Designing a minibinder against a Cryobacterium PASTA domain-containing protein

The binder covers a surface made of one helix, nearby strands and several loops on a PASTA domain-containing protein from an unclassified Cryobacterium. The target sequence may represent just one domain of that protein.

Target: MRGQSLAKAQAALESAGFTVVDGGATASELPSGTVARSAPAGGTTASPDSTVTVYTSDATLKLLPDVIGLSESVARARLTGYSVVTVAEIMTDPEQVGKVNAMTPRSGSLARAGDTVTLTVGALG

Starting binder: SPEDEEERLIALMAAASIAELLTEGIDGRVAYEIFEREARRRLRNPEAIRRALEIMERVLRILDS

Predicted starting complex, target first:
Amino acid sequence: MRGQSLAKAQAALESAGFTVVDGGATASELPSGTVARSAPAGGTTASPDSTVTVYTSDATLKLLPDVIGLSESVARARLTGYSVVTVAEIMTDPEQVGKVNAMTPRSGSLARAGDTVTLTVGALG
Amino acid sequence: SPEDEEERLIALMAAASIAELLTEGIDGRVAYEIFEREARRRLRNPEAIRRALEIMERVLRILDS
């Protein structure tokens, strides 16, 4: 249930008897102003002072799309805004030539604008 | 006292579970089932278990609204 509004998250926590502190913004891929992080962190236990600090997204992160299997040109179009670097890998399968067979960071990784994304693209020897 | 320790444990479990609901992509029904299992494992008093589950039910109604 990620991406709840601060108001709704506060209402839910207060209904359970907790005091909510607004901790301000944190880096996240969620819409700006939605809840992204808490203290105590999700799934952990902390001292029972009944206080939960909530941090909201500043929307500065994005999830990297999956470009494995795409041509280099299509992959680069999907990665607009990143610094894309390609390296060649020699392939024996001609159907893999010109196609992305690896990316770093992996798809679904969080990234900022301008981050480097390295693609491994199939080539003939 | 034992009752005070159970109330602290309920608060700790609830805080952890609610924080996880808010910050992770876990489904509300799955979160409730995990919480119920933990409550029955860690709490002995049937009334304490009931209170813990009522807290989570209330939270999920608010978040689903």

The 65-residue binder lays its first helix across target Leu13, Phe18 and the loop from Gly42 to Pro48. The following binder loop meets target Met1, and the third helix rests against the target's helix. All structures and binding effects here, however reasonable they look, are computed rather than measured.

Each mutant is made from, and compared with, the template, meaning the best design so far. Substitutions are always in the binder, and target residues are labelled as such.

1. In the first helix, Leu12 lies against target Thr45, Ala46 and Ser47, while Leu21 shares a backbone hydrogen bond with target Met1. What do Leu12His and Leu21Phe do? Prediction: Computed binding goes down sharply. The binder cannot be placed reliably, so contacts offer no explanation.

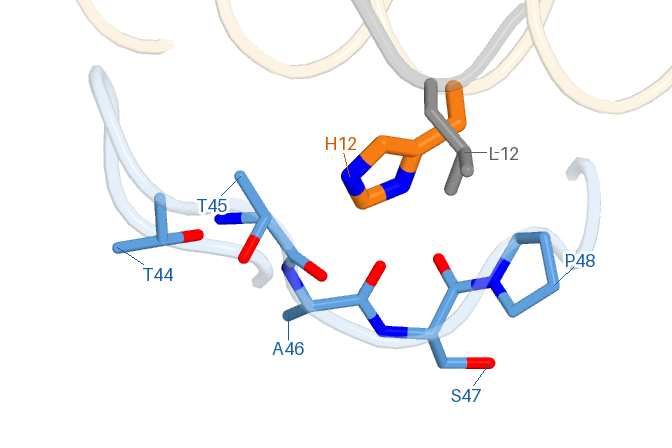
Leu12His near target Thr45, Ala46 and Ser47, with the old side chain gray, the new one orange and target residues blue. Only one of the repeated predictions is pictured each time, with dashes for its possible hydrogen bonds; a bond that most other predictions lack is treated as absent in the text.

2. Ala19 in the first helix grazes target Ser38, Pro40, Ala41 and Gly42, and Ile62 in the third touches target Ala11 and Ala12. How do Ala19Phe and Ile62Ala fare? Prediction: Predicted affinity falls steeply. No dependable binding arrangement emerges; the ring may be too bulky, but either substitution could be responsible.

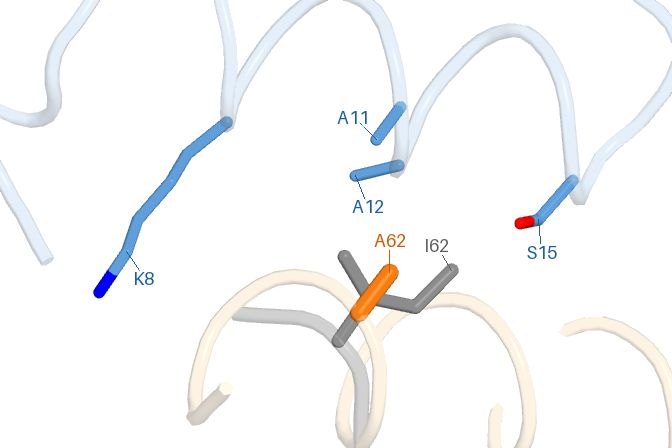
Ile62Ala beside target Ala11 and Ala12.

3. In the first helix, Ala11 scarcely reaches target Phe18, and Glu20 rests on target Gly42 and Gly43. What follows from Ala11Lys and Glu20Arg? Prediction: The modelled interface improves, and this mutant becomes the template. Lys11 lies against target Phe18 and hydrogen-bonds to target Ser50, while Arg20 only brushes target Gly42. Lysine's nonpolar stem and polar tip may suit this mixed surface, though its effect is not isolated.

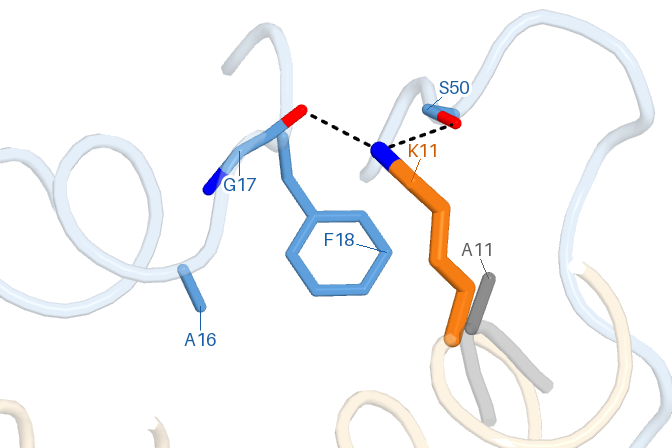
Ala11Lys with target Phe18 and Ser50.

4. Leu12 contacts target Ala46, and Ala15, a turn along, contacts target Phe18. What happens with Leu12Ile and Ala15Met? Prediction: Predicted affinity rises, and both are carried forward. Ile12 makes little contact, but Met15 reaches target Phe18, Pro40, Ala46, Ser50 and Val52. The flexible methionine probably fills a largely hydrophobic space that alanine leaves open.

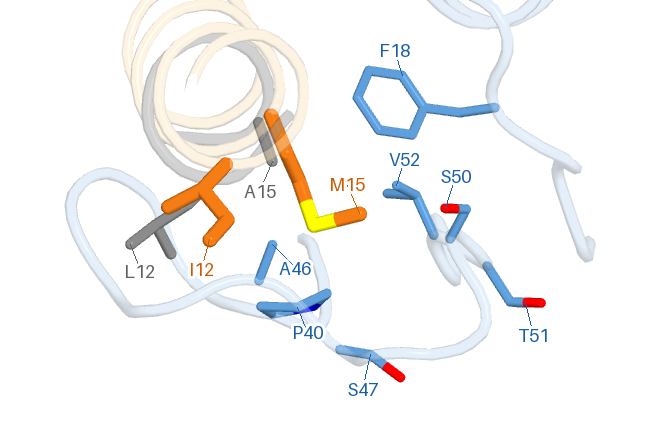
Ala15Met and Leu12Ile among target Phe18, Pro40, Ala46 and Val52.

5. Leu22, late in the first helix, sits against target Gln4, Ala9 and Leu13, and loop residue Glu24 shares a backbone hydrogen bond with target Met1. What about Leu22Met and Glu24Lys? Prediction: The pair is computed to be strongly unfavorable. Met22 retains only target Ala9, Lys24 has no stable partner, and binder Ala16 loses its backbone bond to target Gly43. The first helix may be less well seated.

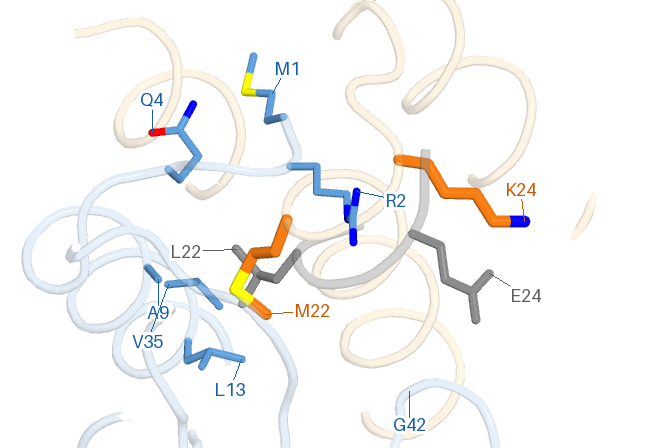
Leu22Met and Glu24Lys near target Met1, Gln4, Ala9 and Leu13.

6. Ile18 leans on target Leu13, while Ala19 skims target Ser38 and Pro40 through Gly42. How do Ile18Met and Ala19Val compare? Prediction: The modelled interface deteriorates greatly. Met18 adds target Ala12 and Val19 presses on target Gly42, but binder Ala16 loses its packing and backbone bond with target Gly43. The new side chains may nudge the helix away from that loop.

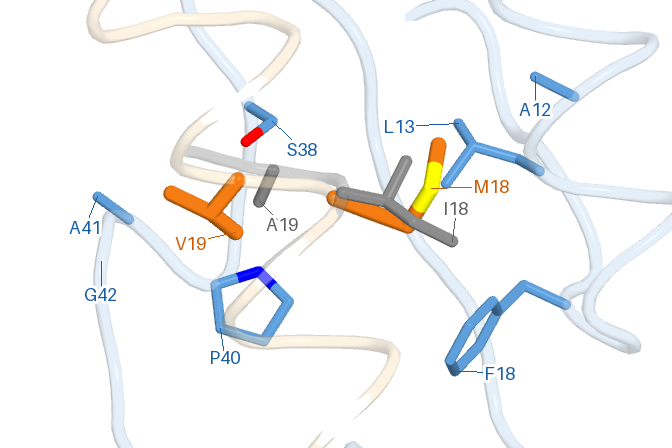
Ile18Met and Ala19Val with target Ala12, Leu13 and Gly42.

7. Leu22 touches target Gln4, Ala9 and Leu13, and loop residue Ile26 bonds backbone to backbone with target Met1. What do Leu22Met and Ile26Leu bring? Prediction: Computed binding goes far down. Met22 trades target Gln4 for target Val35, and binder positions 16, 24 and 26 lose their backbone bonds. Both Met22 mutants do poorly, suggesting that leucine's branched shape matters.

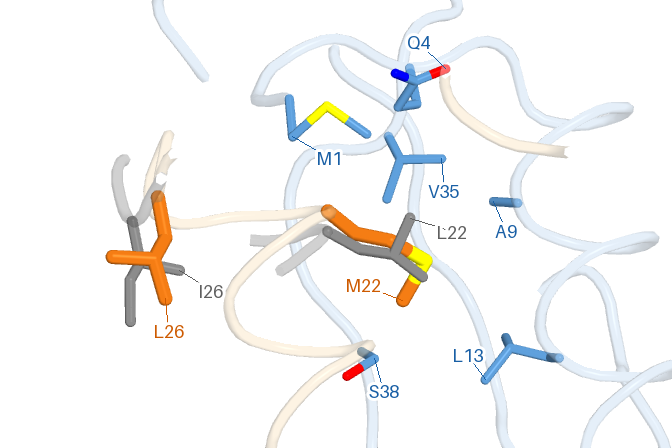
Leu22Met and Ile26Leu near target Met1, Leu13 and Val35.

8. Ile12 hardly meets target Ala46, and Ala19 has only glancing contact around target Pro40. What results from Ile12Ser and Ala19Leu? Prediction: Computed binding goes up, and both join the template. Ser12 hydrogen-bonds to the backbone of target Ala46, and Leu19 nestles among target Leu13, Ser38, Pro40 and Val52. Binder Arg8 also gains a salt bridge to target Asp49. Leucine plausibly fills hydrophobic space while serine suits the loop's polar backbone, but their shares cannot be separated.

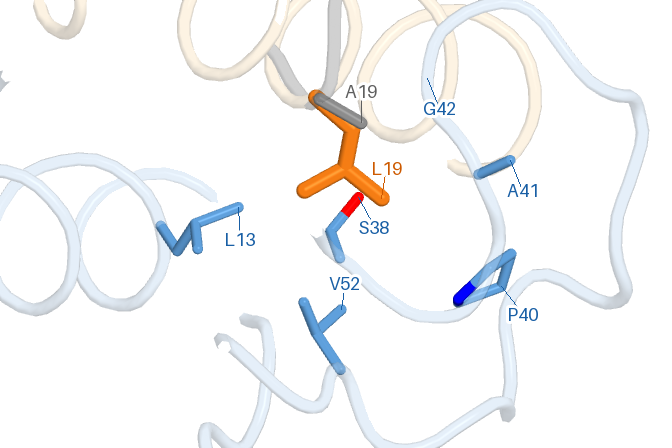
Ala19Leu among target Leu13, Ser38, Pro40 and Val52.

9. Leu19 now contacts target Leu13, Ser38, Pro40 and Val52, and Ile55 in the third helix touches target Ala16. What of Leu19Tyr and Ile55Phe? Prediction: Predicted affinity falls drastically. The binder's placement becomes uncertain, as in the Phe19 mutant, hinting that position 19 lacks room for a ring.

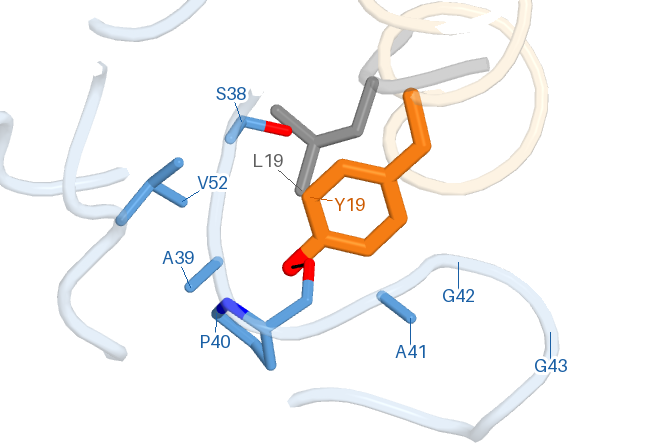
Leu19Tyr near target Ser38, Pro40 and Val52.

10. Thr23 ends the first helix, touching target Arg37 and bonding through its backbone to target Arg2; Ile26 bonds to target Met1. How do Thr23Tyr and Ile26Phe perform? Prediction: They are computed to be highly unfavorable. Tyr23 keeps those contacts and adds a hydrogen bond to target Ser38, but Phe26 loses the backbone bond, binder Arg8 its salt bridge and binder Met15 some packing. These losses apparently outweigh the gain.

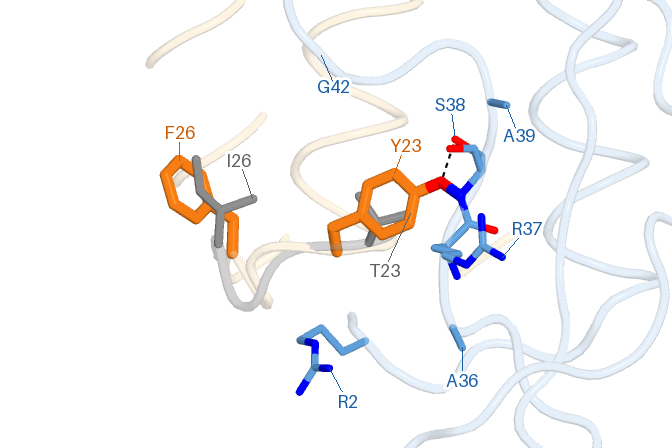
Thr23Tyr and Ile26Phe with target Arg2, Arg37 and Ser38.

11. Ile18 and Leu22 both cover target Leu13, with Leu22 also meeting target Gln4 and Ala9. What do Ile18Met and Leu22Glu change? Prediction: The modelled interface deteriorates severely. The binder shifts, Met18 adds target Met1 and Ala12, and Glu22 hydrogen-bonds to the backbone of target Met1 and Arg2. A charged group is probably ill suited to leucine's nonpolar site.

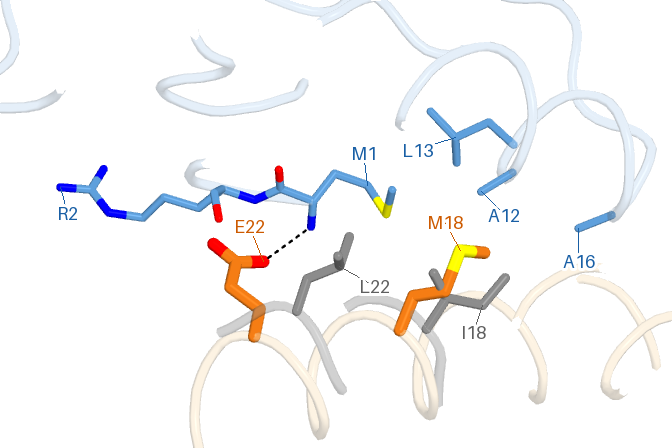
Leu22Glu and Ile18Met near target Met1, Arg2 and Leu13, with the old binder overlaid on the new pose.

12. Met15 spans target Phe18, Pro40, Pro48, Ser50 and Val52, while Thr23 meets target Arg2 and Arg37. What is the effect of Met15Ser and Thr23Tyr? Prediction: Computed binding goes down heavily. No trustworthy arrangement is found. Serine likely leaves methionine's space empty, although Tyr23 also appears in another poorly performing mutant.

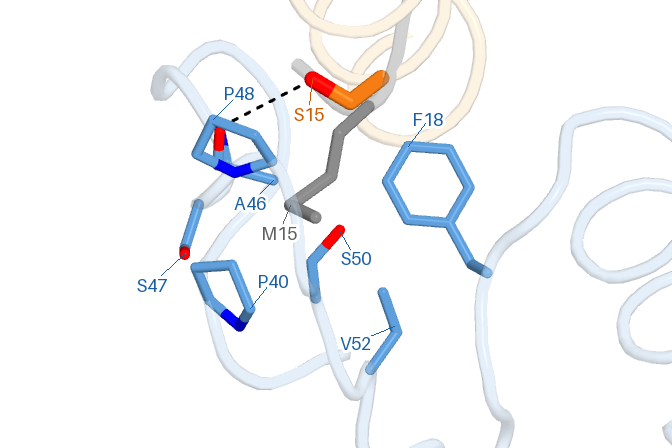
Met15Ser among target Phe18, Pro40 and Val52.

13. In the third helix, Ile55 touches target Ala16, and Asp64 brushes target Met1 and Lys8. Where do Ile55Val and Asp64Glu lead? Prediction: Predicted affinity holds about steady, and the template stays. Val55 keeps the contact and Glu64 rests on target Met1; both substitutions largely preserve the original chemistry.

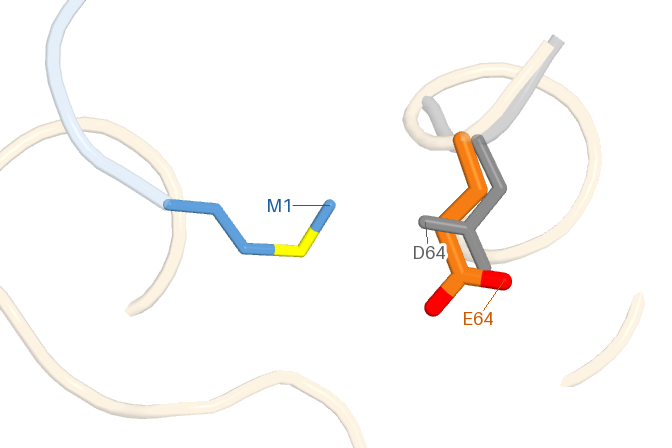
Asp64Glu beside target Met1.

14. Leu19 sits among target Leu13, Ser38, Pro40 and Val52, and Arg20 now lies on target Gly42. What happens with Leu19Ala and Arg20Leu? Prediction: Predicted affinity falls. Leu20 maintains its predecessor's contact, whereas Ala19 only grazes the target, so lost packing at position 19 is the likelier cause.

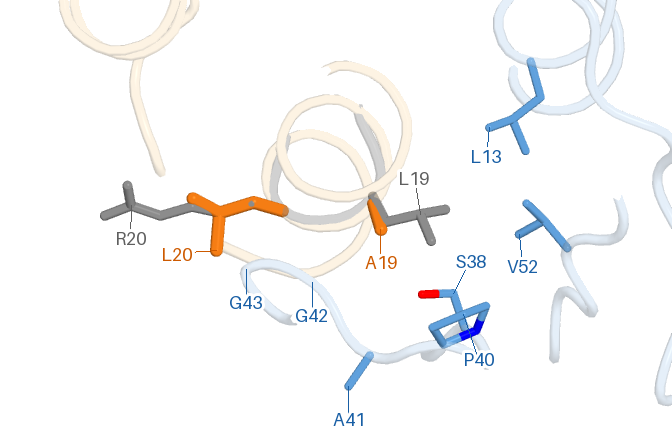
Leu19Ala and Arg20Leu with target Leu13, Pro40, Gly42 and Val52.

15. Gly28 in the second helix scarcely meets target Met1, and Arg58 in the third hydrogen-bonds to the backbone of target Ser15. How do Gly28Asp and Arg58Ala fare? Prediction: Computed binding is essentially unchanged, and neither is kept. Asp28 touches target Met1 while Ala58 loses contact, suggesting that the arginine's bond is dispensable.

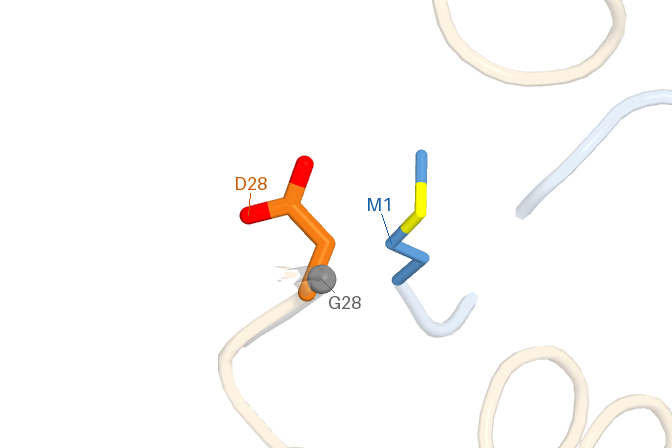
Gly28Asp next to target Met1.

16. Leu21 rests on target Met1, and Leu63 in the third helix contacts target Met1, Gln4, Lys8 and Ala12. What follows from Leu21Glu and Leu63Asn? Prediction: The modelled interface deteriorates. Glu21 hydrogen-bonds to target Met1 and Gln4, but Asn63 disengages and binder Ile26 loses its backbone bond. The new polar contacts seem not to repay the lost packing.

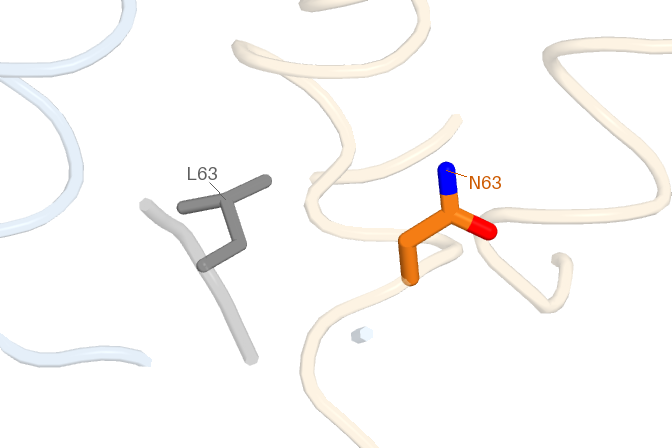
Leu63Asn, with the old binder overlaid on the new pose and no target residue near enough to draw.

17. Arg29 in the second helix has no lasting target contact, and Val59 in the third touches target Ala12. What about Arg29Glu and Val59Ala? Prediction: The pair is computed to be roughly neutral and is not retained. Glu29 remains out of contact and Ala59 skims target Ala12 and Ser15, so the valine probably contributes little.

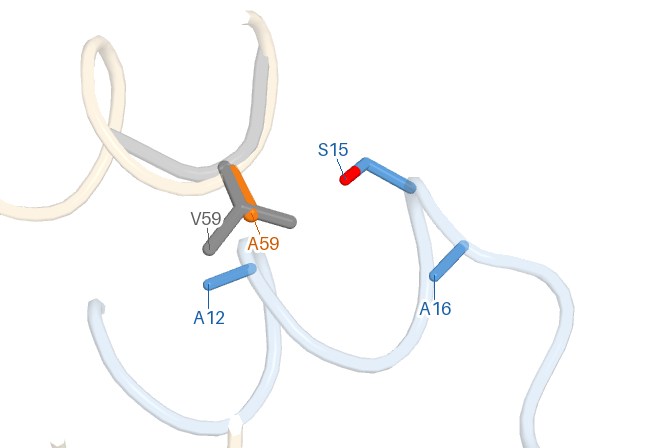
Val59Ala near target Ala12, Ser15 and Ala16.

18. Glu24 bonds through its backbone to target Met1, and Ile62 lies on target Ala11 and Ala12. What do Glu24Met and Ile62Met do? Prediction: The modelled interface is about as good as before, leaving the template in place. Met24 exchanges that bond for contact with target Gly42, and Met62 adds target Ser15. Gains and losses may cancel.

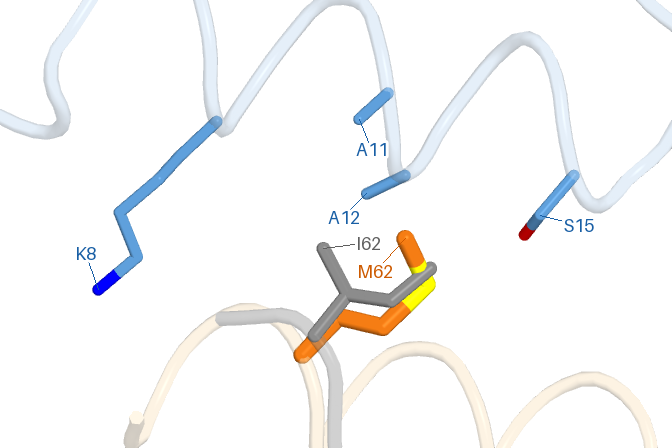
Ile62Met with target Ala11, Ala12 and Ser15.

19. Arg58 engages target Ser15, and Ile62 covers target Ala11 and Ala12. How do Arg58Ser and Ile62Glu compare? Prediction: Predicted affinity hardly moves, and neither is adopted. Ser58 loses contact, while Glu62 touches the same alanines, perhaps with its charge facing water.

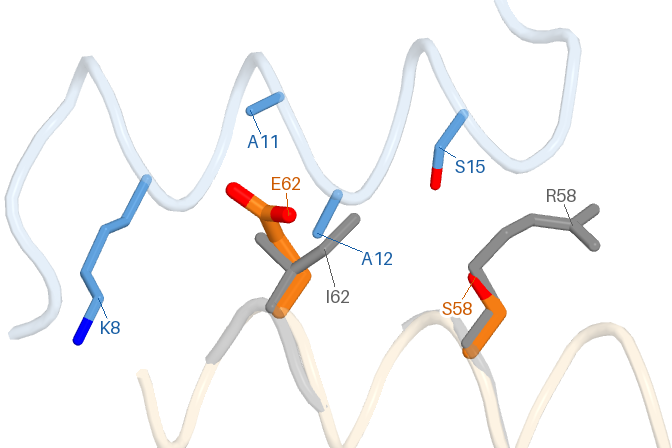
Ile62Glu and Arg58Ser near target Ala11, Ala12 and Ser15.

The best design overall is mutant 8, whose predicted binding is far better than that of the starting binder. It carries Ala11Lys, Leu12Ser, Ala15Met, Ala19Leu and Glu20Arg, and its interface is modelled with confidence.

Final binder: SPEDEEERLIKSMAMASILRLLTEGIDGRVAYEIFEREARRRLRNPEAIRRALEIMERVLRILDS

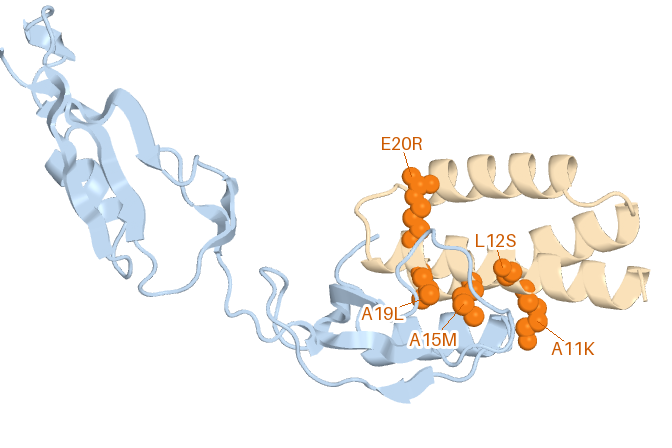
The final complex, with the target pale blue, the binder pale orange and side chains that differ from the start as orange spheres.

The predictions favor a first helix that covers target Leu13, Phe18, Pro40 and Val52 with sizeable, nonaromatic hydrophobic side chains: binder Met15, Ile18, Leu19 and Leu22. Alongside these, they favor long, positively charged residues at binder positions 8 and 11 and a small hydrogen-bonding one at 12. Binder Leu21, Ile26 and Leu63 hold the target's N-terminal end, and the backbone bond from binder Ala16 to target Gly43 appears worth preserving. Binder positions 28, 29, 58, 59 and 64 seem more forgiving.

Because the substitutions come in pairs, individual preferences remain inferences. With that caution, the predictions argue against rings at binder positions 19, 23 and 26, small residues at 15 or 19, methionine at 18 or 22, a negative charge at 22, and polar replacements for the leucines at 21 and 63.